Our target is a transposase IS200-like domain-containing protein from Aquirufa, possibly just one domain of it.

The target sequence: MNMSDSLIQIYVHAVWTTKNREPFILPELKDPLCKHIQAELEKMNCQLIIINSMPNRIHCLFSICSTKSISFIIKQIKGSSSRYINLQYSPPNKLEWQIGYAAFSVSKLALNKVYEYIKFQHDIHGFKSMDNK

The starting design, a 93-residue minibinder: MEFIEYLEELEEILSPKIRKLLREFLKDVIIEFDGDPDNPEEYVEVVSDILEDVIDHFLYMNKDDLSSEEIKEFKEKFRIFLEEIKKFFKKNR

Folding the sequences together gives this model.
């Protein structure tokens, strides 16, 4: 899966959380965190489609045109983003990611549904929030 | 135990319909540790959190194929399954 000029479009939805699900991502950190992740993805020839930063979780959907593995890409954006936020903003509680992540390959047909899932995370009934009234 | 093995155990307690849907969904999922857990409590927390994220995504992507009753039943079975995992790791520390 190579080449910036490939006609192959591979889409990935990645999700990971902060250590112990602590709400380390303060509202003022959302924009710089998300812009940093976008820039890091672009350096690796990936394009961010959507990112949603919750207080304790990141969801992002991106396309891959990189020769790098999904594992490498996610490890790079996790590592660099926490380092960036901590150095630039010195938050009262340092941003630390929980080890581990999930990543989902996304078909072109599913892009809109995954996009909506990510866009409306705080309004969506997840496993914990899918209680019926 | 690998993440896939936990998910296979969850599949065994599901209805044939939901098991089939989950199996198809999981073909497109990568779950990976990008570091080593410091202790058994961290390991259990990571496994639980990742499984919750995967199952939340699964339910959303398949909501049109599942009734509200099926979703409620699955969420209860999953909750019990997660509690069994947590008990297992506490007992075997």
């Amino acid at each position: 899966m190579n080449m910036s000029d490939s006609l192959i479009q591979i889409y990935v939805h990645a999700v990971w959380t902060t250590k112990n699900r602590e709400p380390f991502i303060l509202p003022e950190l959302k924009d710089p965190l998300c812009k940093h992740i976008q820039a890091e993805l672009e350096k690796m020839n990936c394009q961010l489609i959507i990112i949603n930063s919750m207080p304790n979780r990141i969801h992002c959907l991106f396309s891959i045109c990189s020769t790098k593995s999904i594992s490498f890409i996610i490890k790079q954006i996790k590592g660099s983003s926490s380092r960036y936020i901590n150095l630039q903003y010195s938050p009262p509680n340092k941003l630390e990611w929980q080890i581990g992540y999930a990543a989902f390959s996304v078909s072109k047909l599913a892009l809109n549904k995954v996009y909506e899932y990510i866009k409306f995370q705080h309004d969506i009934h997840g496993f914990k929030s899918m209680d019926n009234k | 135990m690998e993440f896939i093995e936990y998910l296979e155990e969850l599949e065994e307690i599901l209805s044939p319909k939901i098991r089939k849907l989950l199996r198809e969904f999981l073909k497109d999922v990568i779950i990976e540790f990008d570091g080593d857990p410091d202790n058994p409590e961290e390991y259990v927390e990571v496994v639980s959190d990742i499984l919750e994220d995967v199952i939340d995504h699964f339910l959303y992507m398949n909501k049109d194929d599942l009734s509200s009753e099926e979703i409620k039943e699955f969420k209860e079975k999953f909750r019990i399954f997660l509690e069994e995992i947590k008990k297992f790791f506490k007992k075997n520390r």

The site centres on the target's strand from Tyr101 to Ser105 and the loop leading into it. Beside these lie the target's His13, Val15, Arg21 and Arg57, and a helix bearing Lys113 and Tyr117. The binder pairs its own strand with the target's and lays its third helix across the neighbouring surface.

All the structures, and every call on which way binding moves, come from computation, with no measurement to confirm them. Each variant is compared with the baseline, the best design so far, and every substitution is in the binder.

## Variant 1

We begin with D28L, D53E and L59R, and predicted binding is much weaker. Leu28 keeps the backbone pairing with target Ser105 but loses aspartate's additional hydrogen bond. Glu53 still pairs with target Arg57 and also reaches Arg21, while Arg59 only grazes the target. Farther off, binder Asp34 loses its salt bridge to target Lys78. We cannot single out a cause.

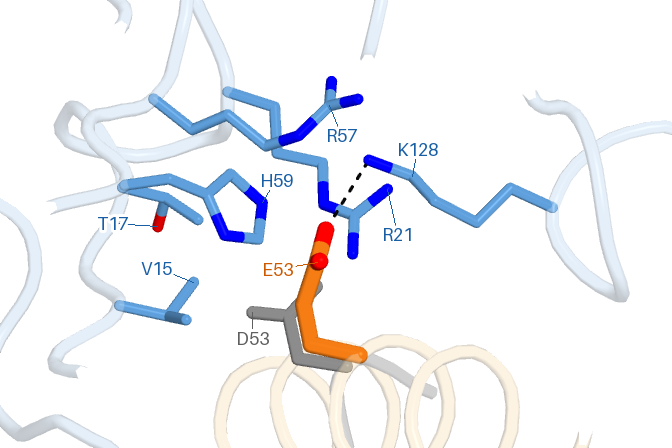
D53E near target Val15, Arg21 and Arg57, with the old side chain gray, the new one orange and target residues blue. Throughout, dashed lines are the polar contacts of just the one model drawn; a bond that most other predictions lack is treated as absent in the text.

## Variant 2

With G35V, P37F and K75S, predicted affinity falls sharply. Val35 gains contact with target Ile99, but Phe37 gives up proline's hold on that residue. In the fourth helix, the short Ser75 hardly reaches target Phe127, where lysine rested. Replacing both glycine and proline may also reshape the binder's loop.

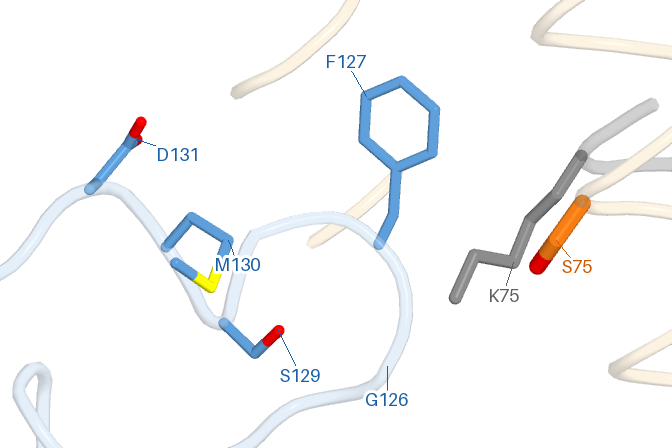
K75S beside target Phe127 and Met130.

## Variant 3

K91S leaves predicted binding essentially unchanged. Neither lysine nor serine makes lasting target contact from this spot in the fourth helix, which probably explains the indifference.

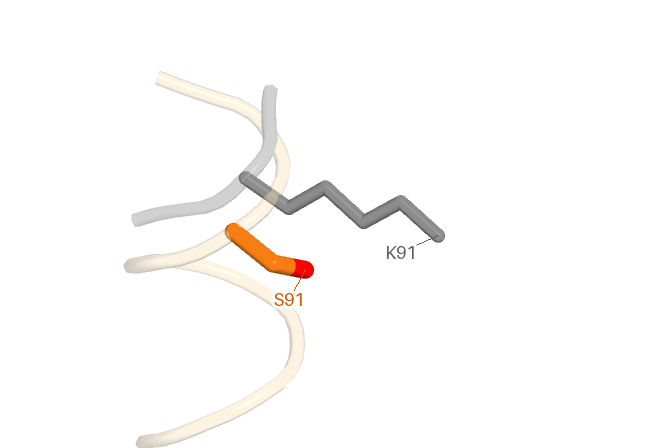
K91S, with no target residue close enough to draw.

## Variant 4

The combination D38W, V46W and I55L scores far below the baseline. Trp38 finds no stable partner, and Leu55 loses isoleucine's contact with target Phe127. Trp46 hydrogen-bonds to the backbone of target Ile99, yet binder Asp49 loses its bond to nearby target Gln98. The large ring may disturb the fit along that loop.

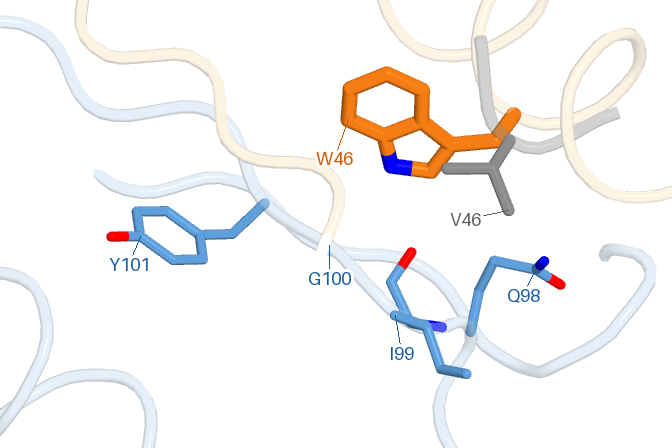
V46W against the target loop from Gln98 to Gly100.

## Variant 5

D49T is predicted to improve binding. In the third helix, Asp49 formed a salt bridge with target Arg21 and a hydrogen bond with Gln98. Threonine hydrogen-bonds to both and also nestles against target Thr17, while binder Glu45 takes up a salt bridge to Arg21. Threonine's mix of hydroxyl and methyl seems to suit this partly polar patch. D49T joins the baseline.

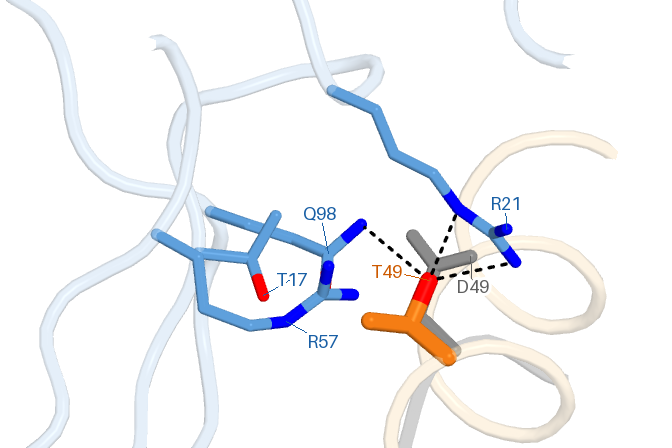
D49T among target Thr17, Arg21 and Gln98.

## Variant 6

V46I, D53P and D64E are predicted to impair binding severely. Ile46 makes the same contacts as valine. Pro53 still touches target Val15 but cannot pair with Arg57, and proline tends to distort a helix. Glu64 loses aspartate's salt bridge to target Lys113. The proline is a plausible suspect, though it is not tested alone.

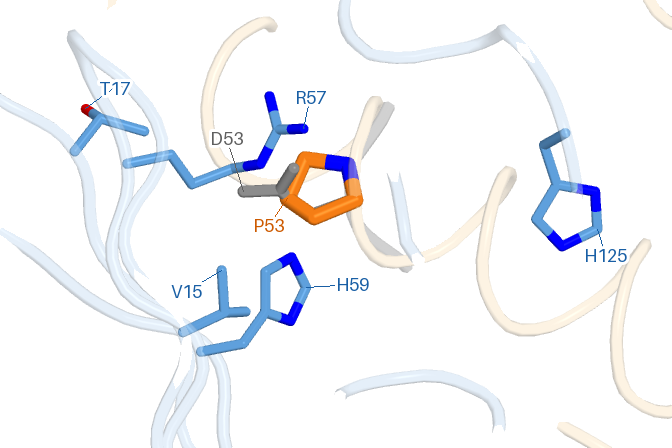
D53P near target Val15 and Arg57.

## Variant 7

Predicted affinity falls with D34E. From the binder's loop, Asp34 paired with target Lys78 and hydrogen-bonded to the Gly100 backbone. Glutamate loses both and pairs with target Lys75 instead. The charge is the same, so side-chain length appears to matter.

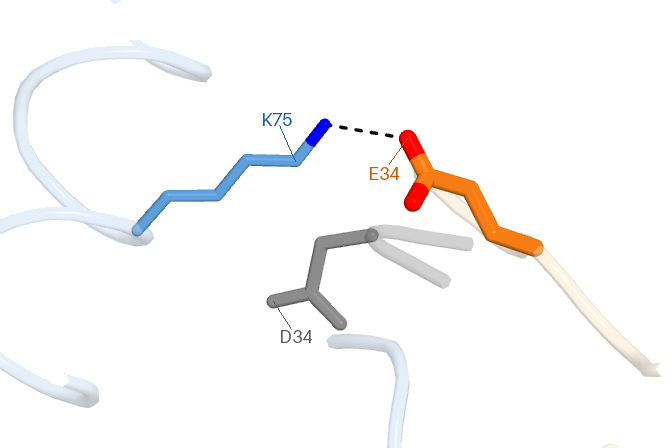
D34E near target Lys75, with the old binder laid onto the new pose.

## Variant 8

H57A scores about level with the baseline. Alanine loses histidine's contact with target His13, but still meets Phe104 and Tyr117 and keeps the backbone hydrogen bond to Tyr117. The histidine ring apparently adds little overall.

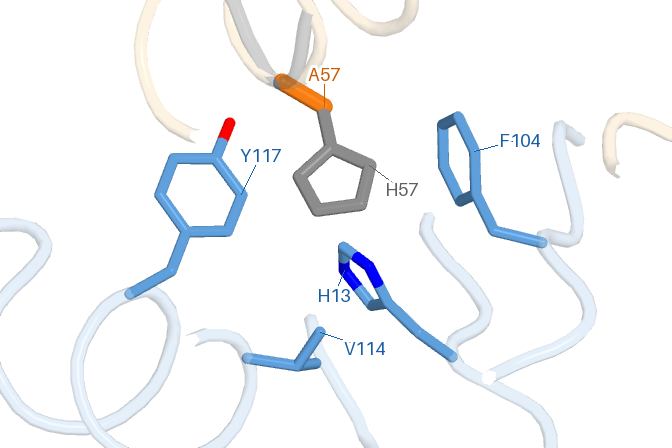
H57A facing target His13, Phe104, Val114 and Tyr117.

## Variant 9

Together, I30E, T49D and I50V are predicted to diminish binding greatly. Glu30 keeps the strand pairing with target Ala103 but puts a charge against the hydrophobic Ile70. Asp49 regains the salt bridge to target Arg21 while losing Thr17 and Gln98, and the smaller Val50 loses contact with target Gly100. Undoing D49T probably accounts for some of the drop.

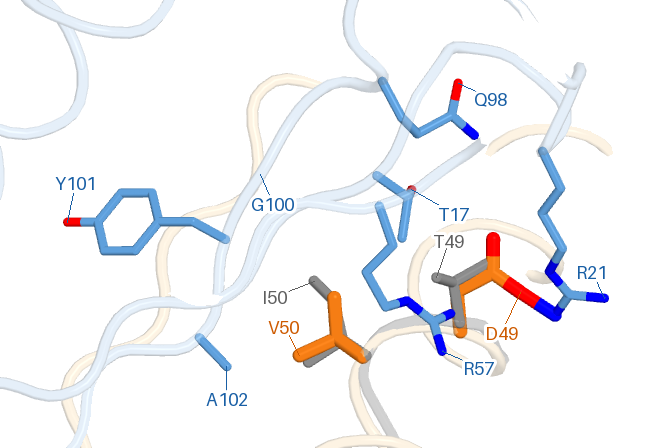
T49D and I50V near target Thr17, Arg21, Gln98 and Gly100.

## Variant 10

I30L makes no appreciable difference to predicted binding. Leucine adds contact with target Ile70 and preserves the pairing with Ala103. That pairing uses backbone atoms, which may be why either side chain serves.

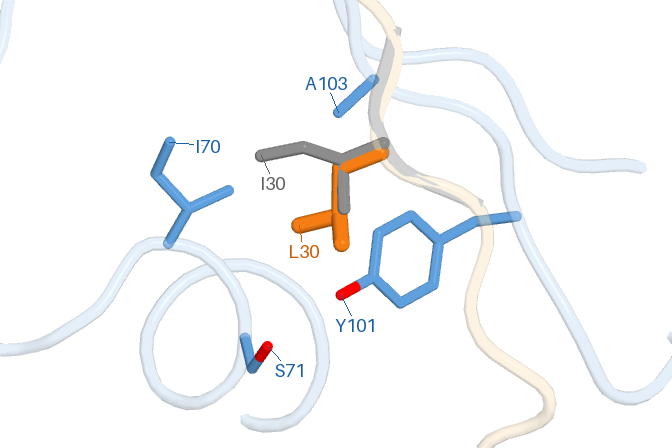
I30L near target Ile70 and Ala103.

## Variant 11

With E45D, predicted binding is far weaker. The shorter acid loses the salt bridge to target Arg21 and hydrogen-bonds to Gln98 instead, while binder Thr49 loses its own bond to Gln98. Glutamate's extra reach seems to keep these third-helix neighbours with their respective partners.

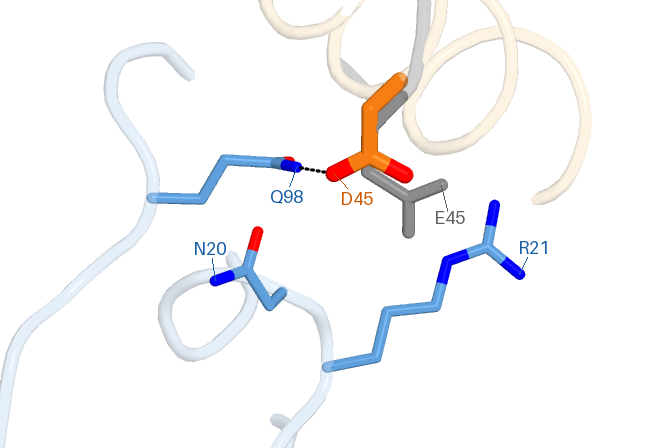
E45D near target Arg21 and Gln98.

## Variant 12

I31W, E32L and E52W send predicted affinity steeply down. This variant cannot be placed reliably on the target, so its contacts are unknown. In the baseline, Ile31 only brushes the target strand, Glu32 hydrogen-bonds to target Ser71 and Tyr101, and Glu52 pairs with target Arg21. Hydrophobic replacements cannot reproduce those acids' polar side-chain interactions, which may contribute.

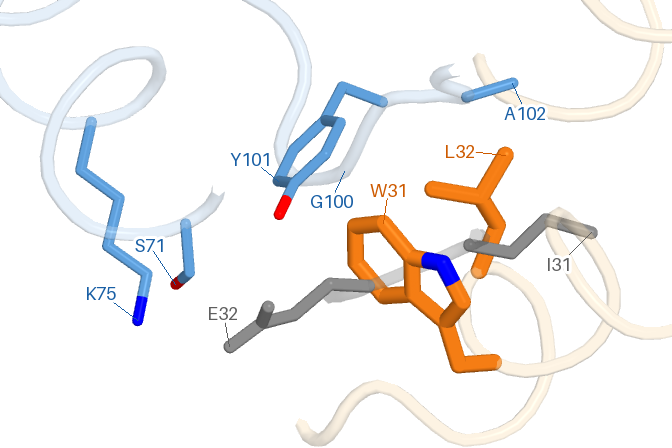
E32L and I31W near target Ser71, Tyr101 and Ala102, with the variant laid onto the earlier design's pose.

## Variant 13

F33W is predicted to impair binding. Both rings merely skim target Gly100, but the neighbours change: binder Asp34 lets go of target Lys78 and Gly100, and binder Pro37 leaves target Ile99. The larger ring may be displacing the binder's loop.

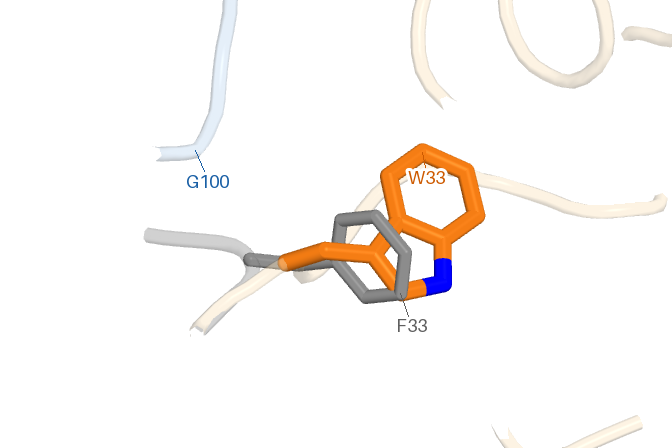
F33W beside target Gly100.

## Variant 14

F25Q, D53M and V54A score far below the baseline. Gln25 loses phenylalanine's contact with target Phe104, although Ala54 still reaches it. Met53 lies against target Val15 and Thr17 but forfeits the salt bridge to Arg57. Binder Asp28 also detaches from target Ser105. Lost hydrophobic cover and lost charge pairing could both matter.

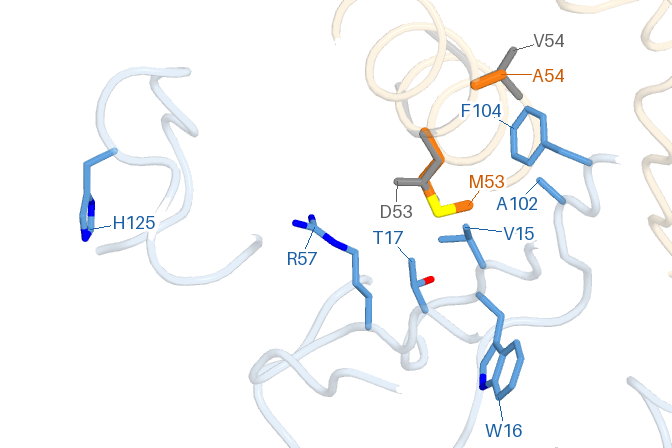
D53M and V54A near target Val15, Thr17, Arg57 and Phe104.

## Variant 15

Predicted binding is weaker with Y60T. Tyrosine, in the third helix, spreads across target Lys113, Tyr117 and Ile124, whereas threonine reaches only Tyr117. This broad surface seems to call for a large ring.

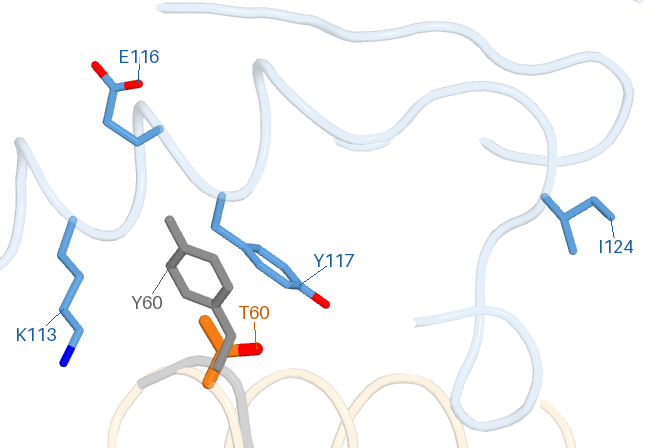
Y60T near target Lys113, Tyr117 and Ile124.

## Variant 16

Predicted affinity falls heavily with D28E, D34V and Y60Q. No trustworthy bound arrangement emerges, so we can reason only from what is removed: Asp28, which bonded to target Ser105, along with Asp34 and Tyr60. Each of the latter two has already fared worse when replaced alone.

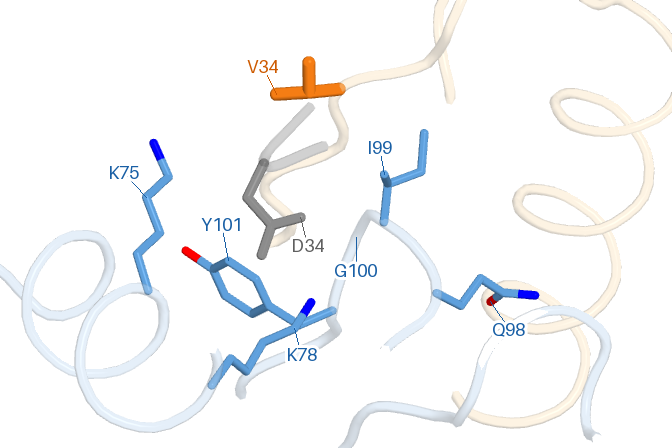
D34V near target Lys78 and Gly100, with the variant laid onto the earlier design's pose.

## Variant 17

I30Y, D36E and H57F are predicted to boost binding. Tyr30 keeps the pairing with target Ala103 and adds contact with Tyr101. Glu36, like aspartate, scarcely meets target Ile99. Phe57 retains target His13, Phe104 and Tyr117 and adds Val114, though the backbone hydrogen bond to Tyr117 goes. Binder Tyr60 now bonds to the backbone of target Lys113, while binder Asp64 loses its salt bridge there.

Better aromatic packing is a reasonable explanation, but no substitution can be credited individually. All three enter the baseline.

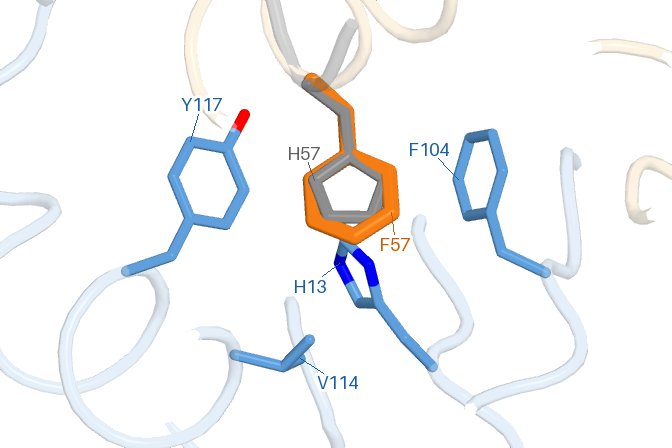
H57F among target His13, Phe104, Val114 and Tyr117.

## Variant 18

V46S leaves predicted affinity about where it was. Serine keeps valine's contacts with target Gln98 and Ile99 and adds a hydrogen bond to the Ile99 backbone. That bond may simply offset the lost hydrophobic bulk, and the baseline keeps valine.

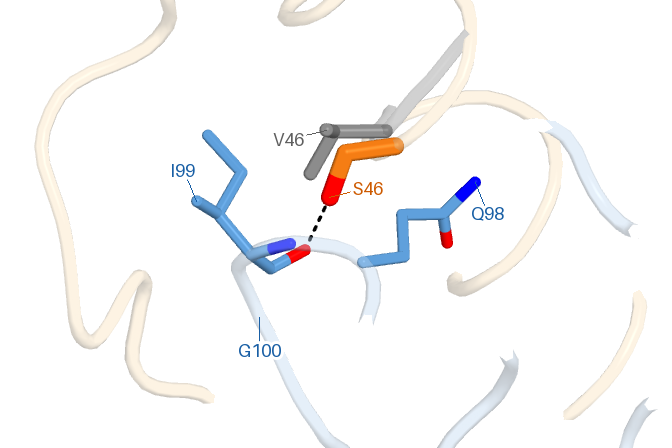
V46S beside target Gln98, Ile99 and Gly100.

## What this target wants

The best design is variant 17, carrying I30Y, D36E, D49T and H57F. Its predicted binding is stronger than the starting design's, and its interface is modelled with confidence.

Its sequence: MEFIEYLEELEEILSPKIRKLLREFLKDVYIEFDGEPDNPEEYVEVVSTILEDVIDFFLYMNKDDLSSEEIKEFKEKFRIFLEEIKKFFKKNR

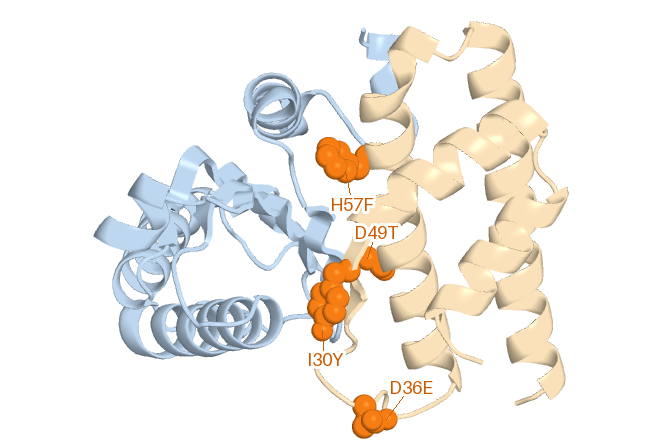
The final complex, with the target pale blue, the binder pale orange and side chains that differ from the start as orange spheres.

The predictions favor a binder whose residues 28, 30 and 32 pair backbone to backbone with the target strand, followed by a short acid at 34 for target Lys78 and Gly100. Along the third helix, they favor the longer glutamate at 45 for target Arg21, threonine at 49 for target Thr17, Arg21 and Gln98, and tyrosine at 60 across target Lys113 and Tyr117.

Other preferences rest on combined substitutions and are less certain: aromatic rings at binder positions 30 and 57, hydrophobic cover for target Phe104 from binder Phe25 and Val54, and acids at binder positions 32, 52 and 53. Serine is tolerated at binder positions 46 and 91.

The predictions argue against changing the length of the binder's acids at 34 and 45, enlarging its Phe33 or shrinking its Tyr60. Even keeping the charge is no safeguard when the side chain's reach changes.